The target is a DUF7742 domain-containing protein from Rhodobacterales, possibly just one domain of it: MRPVQLADLEIAARVVAAQPAPARRAMVKLLCDQADMADIYRLGCGLAHPKFGTGTLMSAAMKHPQPVKPATSEPAFLTSLALLCAHLGGITPVDM

The starting binder is a 116-residue nanobody: EVQLVESGGGLVQAGGSLGLSCSASGLTSSSHPMGWYRQAPGKQREFVARIYSSGSTIYADTVKGRFTISRDNAKNTVYLQMNSLKPEDTAVYYCSSGSKFRPYYWGQGTLVTVSS

The site centres on a target helix bearing Cys32, Asp33, Asp36, Met37 and Ile40. At the start, the binder's Arg50 forms a salt bridge with target Asp36, its Tyr52 hydrogen-bonds to the same aspartate, and its Phe47 and Ile58 rest against target Ile40. Numbering is sequential along each chain and follows no antibody scheme.

All structures and outcomes here are computational estimates, with nothing measured. Each round mutates the best binder so far, called the template.

## Round 1

What do Ser31Tyr in CDR1 and Ile58Ser in CDR2 do? The modelled interface deteriorates sharply, and no reliable pose emerges. Serine may be too small to cover target Ile40 as isoleucine does, though the bulky tyrosine could also contribute.

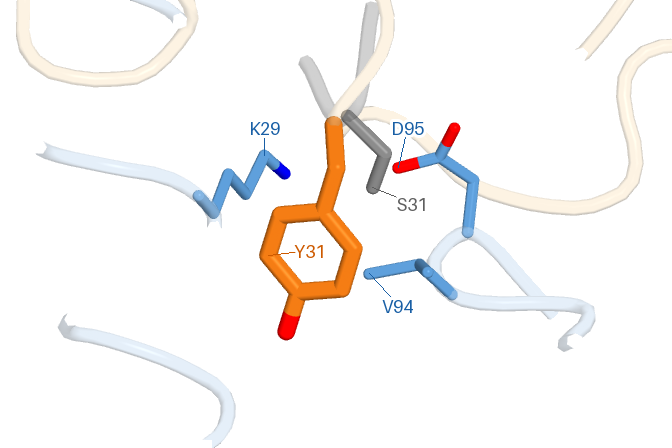
Ser31Tyr is overlaid on the template's pose, with the old side chain gray, the new one orange and target Lys29, Val94 and Asp95 blue. Here and below, any dashes link polar atoms that lie close in one sampled model; the text follows the consensus of the predictions, so the two can differ.

## Round 2

How does His32Arg in CDR1 fare with Phe101Tyr in CDR3? The pair is predicted to weaken binding. The original residues lie against target Asp95 and Leu88, respectively, but the variant cannot be placed confidently, leaving the cause open.

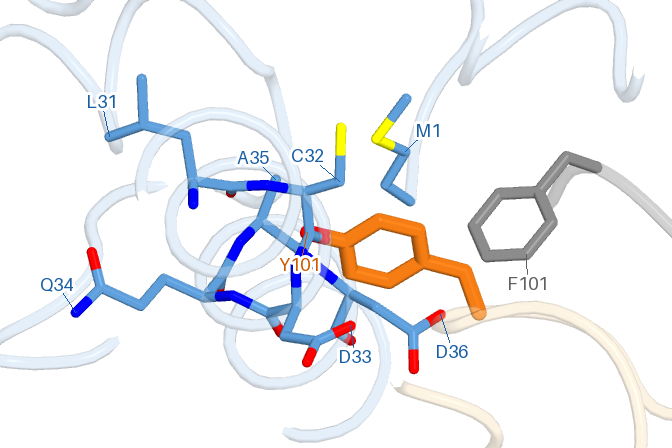
Phe101Tyr is overlaid on the template's pose near target Met1, Cys32, Asp33 and Asp36.

## Round 3

What if Ser31Tyr comes with Ser56Thr in CDR2? The modelled interface deteriorates. In the template, Ser31 grazes target Asp95 and Ser56 meets target Met37. Larger side chains may fit poorly, but there is no dependable pose to check.

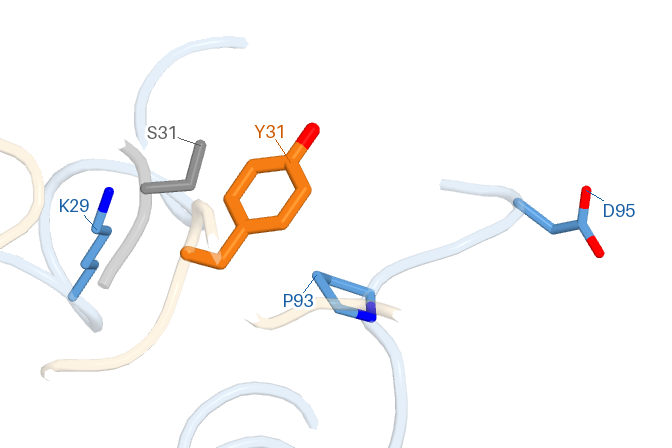
Ser31Tyr appears with target Lys29, Pro93 and Asp95.

## Round 4

What comes of Ser53Asp in CDR2 with Phe101Tyr? The modelled interface improves, and this becomes the template. Asp53 turns a faint contact with target Lys29 into a salt bridge, despite the like charge of target Asp33 nearby. As the binder shifts, residue 101 leaves target Leu88 for Met1, Cys32 and Asp36 and hydrogen-bonds to Asp33, while binder Lys100 loses target Met1. Either new polar link could explain the gain.

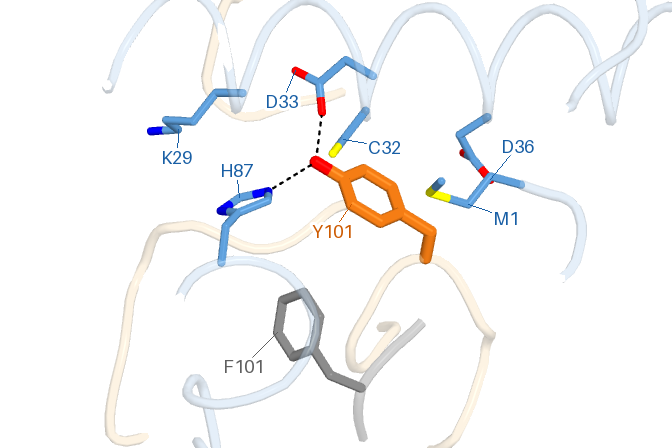
Phe101Tyr is shown in the new pose with target Met1, Cys32, Asp33 and Asp36.

## Round 5

How about Ser31Asp with Lys100Ser in CDR3? Together they are predicted to strengthen binding, and both are kept. Where serine only brushes target Lys29, Asp31 adds a second salt bridge. Ser100 gives up lysine's packing against target His87 and Leu88, and in the shifted pose binder Tyr101 reaches His87. Charge pairing, extra room or both may help.

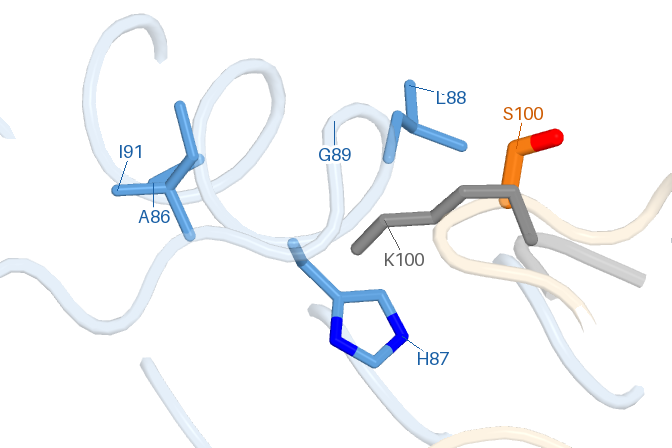
Lys100Ser sits beside target His87, Leu88 and Gly89.

## Round 6

What follows from Pro33His in CDR1 with Tyr101Phe? The modelled interface deteriorates. Binder residue 33 scarcely reaches target Asp36 either way. Phe101, lacking the hydroxyl, loses hydrogen bonds to target Asp33 and His87 and returns to Leu88, while binder Asp53 nears the negative Asp33. The hydroxyl probably holds the ring in place, though this pair does not isolate it.

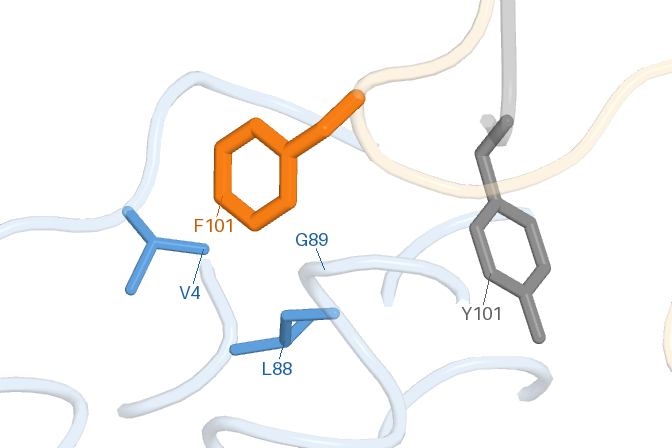
Tyr101Phe is shown in the new pose with target Val4, Leu88 and Gly89.

## Round 7

What does Tyr52Leu in CDR2 do alone? It is predicted to weaken binding greatly. Leucine still touches target Asp33 and Met37 but neither packs against nor hydrogen-bonds to Asp36. The binder moves, and its Tyr101 loses packing against both aspartates. A new bond from the binder's Ser100 backbone to Asp36 apparently cannot compensate.

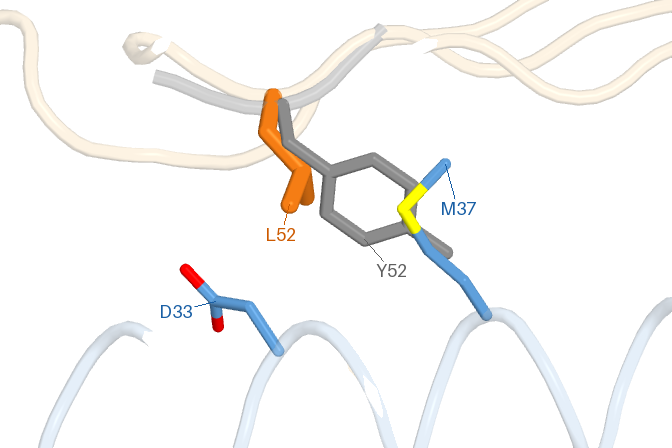
Tyr52Leu is shown in the new pose beside target Asp33 and Met37.

## Round 8

How do Arg50Ser in CDR2 and Tyr101Lys fare? The modelled interface deteriorates severely, with no trustworthy pose. Serine cannot reproduce arginine's salt bridge to target Asp36, and lysine lacks the ring that lies among target Met1, Cys32 and His87. Either loss might be enough.

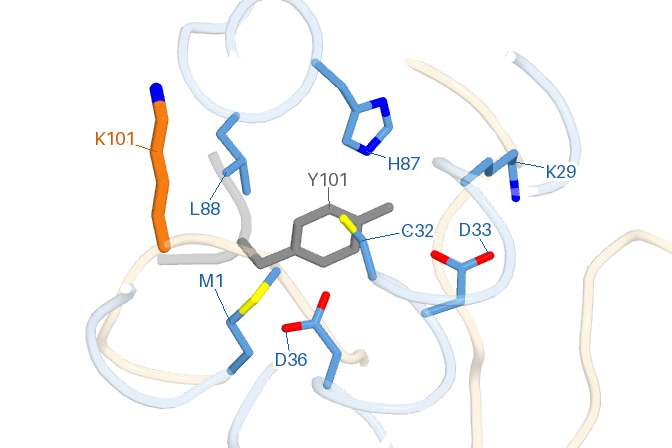
Tyr101Lys appears with target Met1, Cys32, Asp33, Asp36 and His87.

## Round 9

What about Tyr52Arg with Ser99Gln in CDR3? Binding is predicted to weaken greatly, and the binder's placement becomes uncertain. Ser99 only skims target Leu88, Gly89 and Gly90, so suspicion falls on losing Tyr52. A positive charge facing target Asp33 and Asp36 may be no substitute for the ring's fit.

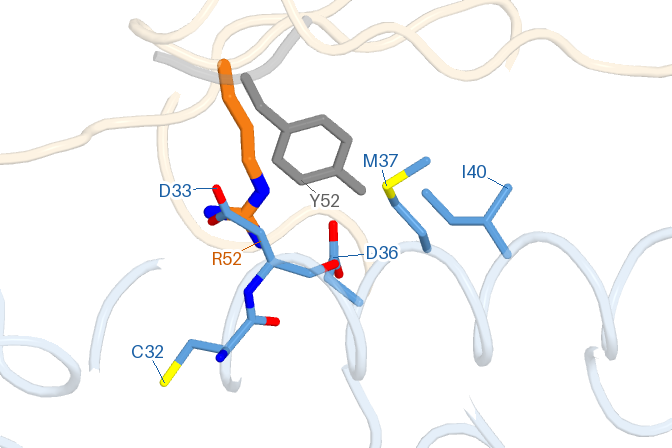
Tyr52Arg is overlaid on the template's pose near target Asp33, Asp36 and Met37.

## Round 10

What happens with Ser99Tyr alone? The modelled interface holds about level, and the template stays. In a shifted pose, the once peripheral residue packs against target Met1, Cys32, Asp36 and His87 and hydrogen-bonds to Asp33 and His87. Binder Ser100 and Tyr104 also gain hydrogen bonds, but Tyr101 loses target Cys32 and Asp33. The tyrosines at 99 and 101 seem to compete for one niche.

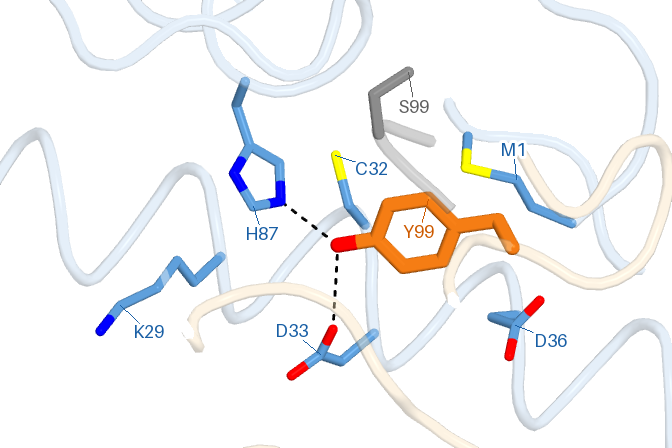
Ser99Tyr is shown in the new pose with target Met1, Cys32, Asp33, Asp36 and His87.

## Round 11

Where do Arg50Asn and Ile58Met lead? The modelled interface deteriorates badly, leaving no convincing pose. Short, neutral asparagine cannot form a salt bridge with target Asp36, and flexible methionine may cover target Met37 and Ile40 less snugly than isoleucine. This echoes round 8, although neither round changes Arg50 alone.

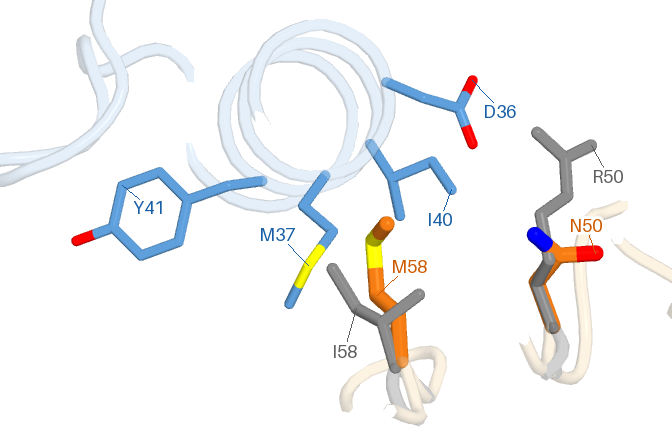
Arg50Asn and Ile58Met are overlaid on the template's pose by target Asp36, Met37, Ile40 and Tyr41.

## Round 12

What if Tyr52Arg is paired with Thr57Ile in CDR2? This is predicted to weaken binding sharply, and no clear pose results. Thr57 makes only glancing contact with target Met37, so the mutation shared with round 9, which removes tyrosine's bond to target Asp36, is the likelier cause.

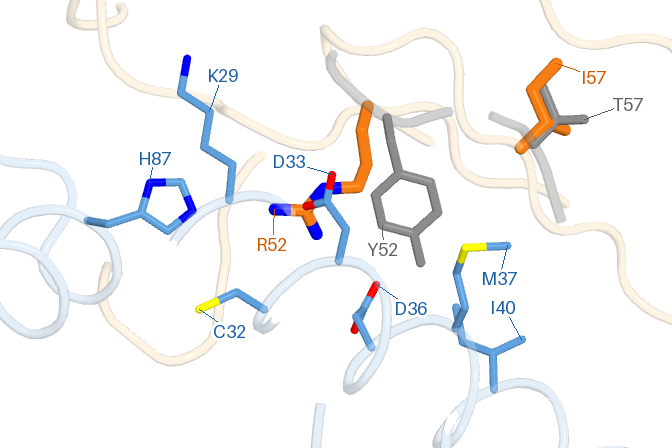
Tyr52Arg and Thr57Ile are overlaid on the template's pose by target Asp33, Asp36, Met37 and Ile40.

## Round 13

What is the effect of Asp31Gln with Asp53Asn? The modelled interface deteriorates. The neutral amides lose both salt bridges to target Lys29, and the binder shifts, its Ser100 gaining hydrogen bonds to target Met1 and Asp36. Some negative charge beside Lys29 appears useful.

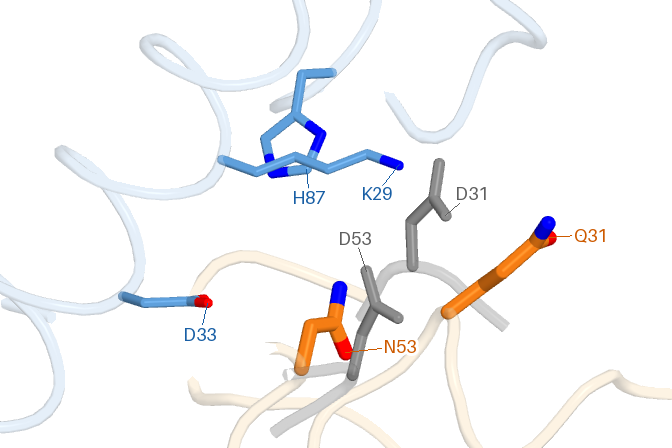
Asp31Gln and Asp53Asn appear with target Lys29, Asp33 and His87.

## Round 14

How does Tyr52Phe compare with the template? It is predicted to weaken binding greatly. The ring still lies against target Asp33, Asp36 and Met37, but the hydrogen bond to Asp36 disappears. As the pose changes, binder Ile58 loses target Met37 and binder Tyr101 loses target Asp33, although new bonds form elsewhere. Only a hydroxyl is removed, which suggests that it helps align the wider interface.

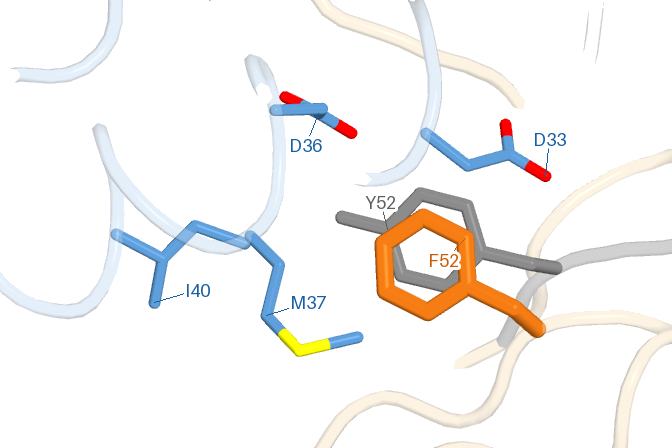
Tyr52Phe faces target Asp33, Asp36, Met37 and Ile40.

## Round 15

What do Ser29Asn in CDR1 and Tyr101Ile bring? The modelled interface deteriorates. Binder residue 29 loses a marginal contact with target Thr92. In an altered pose, Ile101 meets target Met1 and Pro3, without tyrosine's hydrogen bonds to Asp33 and His87. As in round 6, hydrophobic contact alone seems a poorer fit here.

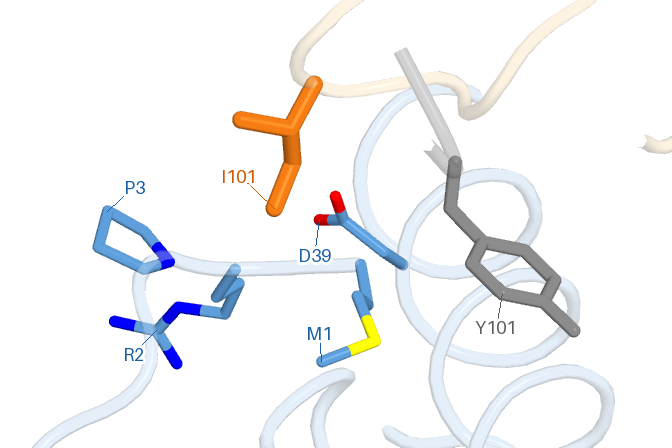
Tyr101Ile is shown in the new pose with target Met1, Arg2, Pro3 and Asp39.

## Round 16

What does Asp31Trp do? Predicted binding is about unchanged, so the template keeps Asp31. Tryptophan trades the salt bridge with target Lys29 for packing against target His87 and Gly90. That packing may offset the loss, or binder Asp53 may be partner enough for Lys29.

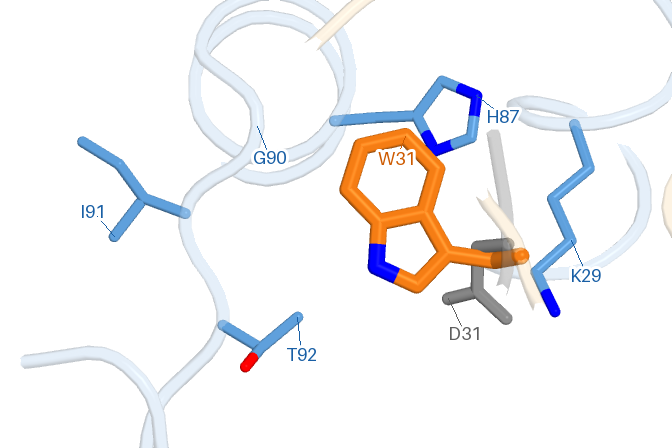
Asp31Trp appears with target Lys29, His87 and Gly90.

## Round 17

How does Tyr104Glu in CDR3 fare? The modelled interface improves, and the mutation joins the template. Neither tyrosine nor glutamate touches the target consistently, so the contacts do not explain the gain.

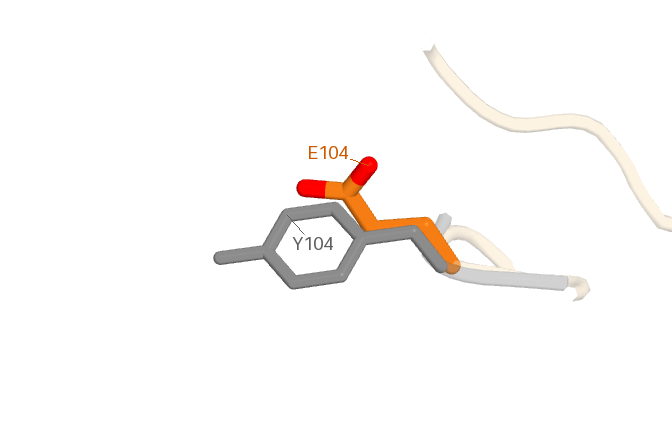
Tyr104Glu is shown with no target residue close enough to draw.

## Round 18

What results from Ile58Phe with Ser100Ala? They are predicted to weaken binding. Phe58 keeps target Met37 and Ile40 and adds Tyr41, while residue 100 swaps a light touch on target Leu88 for one on Met1. The shifted binder gains contacts at target His87 and Leu88, but its Tyr101 loses Asp33 and Asp36, which may outweigh those additions.

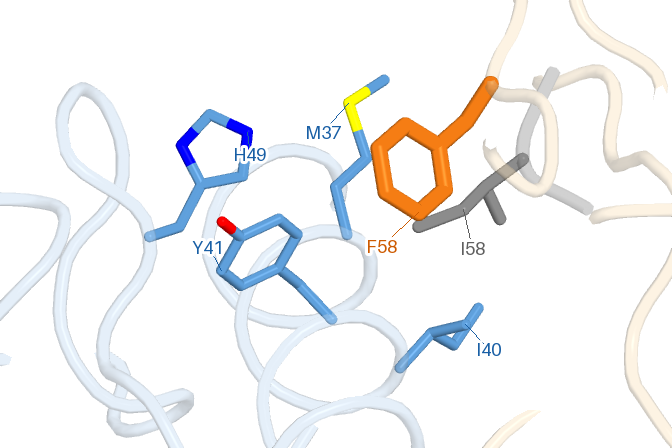
Ile58Phe sits by target Met37, Ile40, Tyr41 and His49.

## The resulting design

The best design carries Ser31Asp, Ser53Asp, Lys100Ser, Phe101Tyr and Tyr104Glu: EVQLVESGGGLVQAGGSLGLSCSASGLTSSDHPMGWYRQAPGKQREFVARIYDSGSTIYADTVKGRFTISRDNAKNTVYLQMNSLKPEDTAVYYCSSGSSYRPEYWGQGTLVTVSS

Its modelled interface is far better than the starting one and is predicted with moderate confidence.

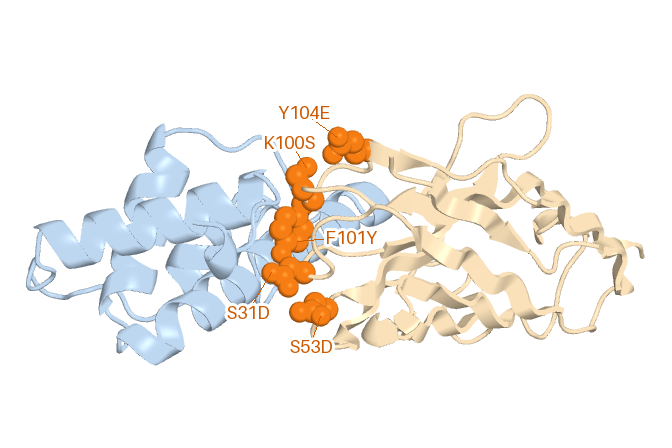
The whole complex shows the target in pale blue and the binder in pale orange, with side chains that differ from the start as orange spheres.

What does this target want from a binder? The predictions favor polar anchors around target Asp36. The clearest is binder Tyr52, which needs its hydroxyl. Paired mutations also support Arg50 for its salt bridge to Asp36, and Tyr101 for its hydrogen bonds to target Asp33 and His87.

Around this core, they favor negative charge facing target Lys29, from binder Asp53 and the more replaceable Asp31, and hydrophobic cover for target Ile40 from binder Phe47 and Ile58. Binder Ser100 accompanies a gain, and Glu104 helps for unexplained reasons. The predictions argue against replacing the anchors, neutralizing both aspartates beside Lys29, or adding contacts that pull Tyr101 from its niche with nothing to take its place.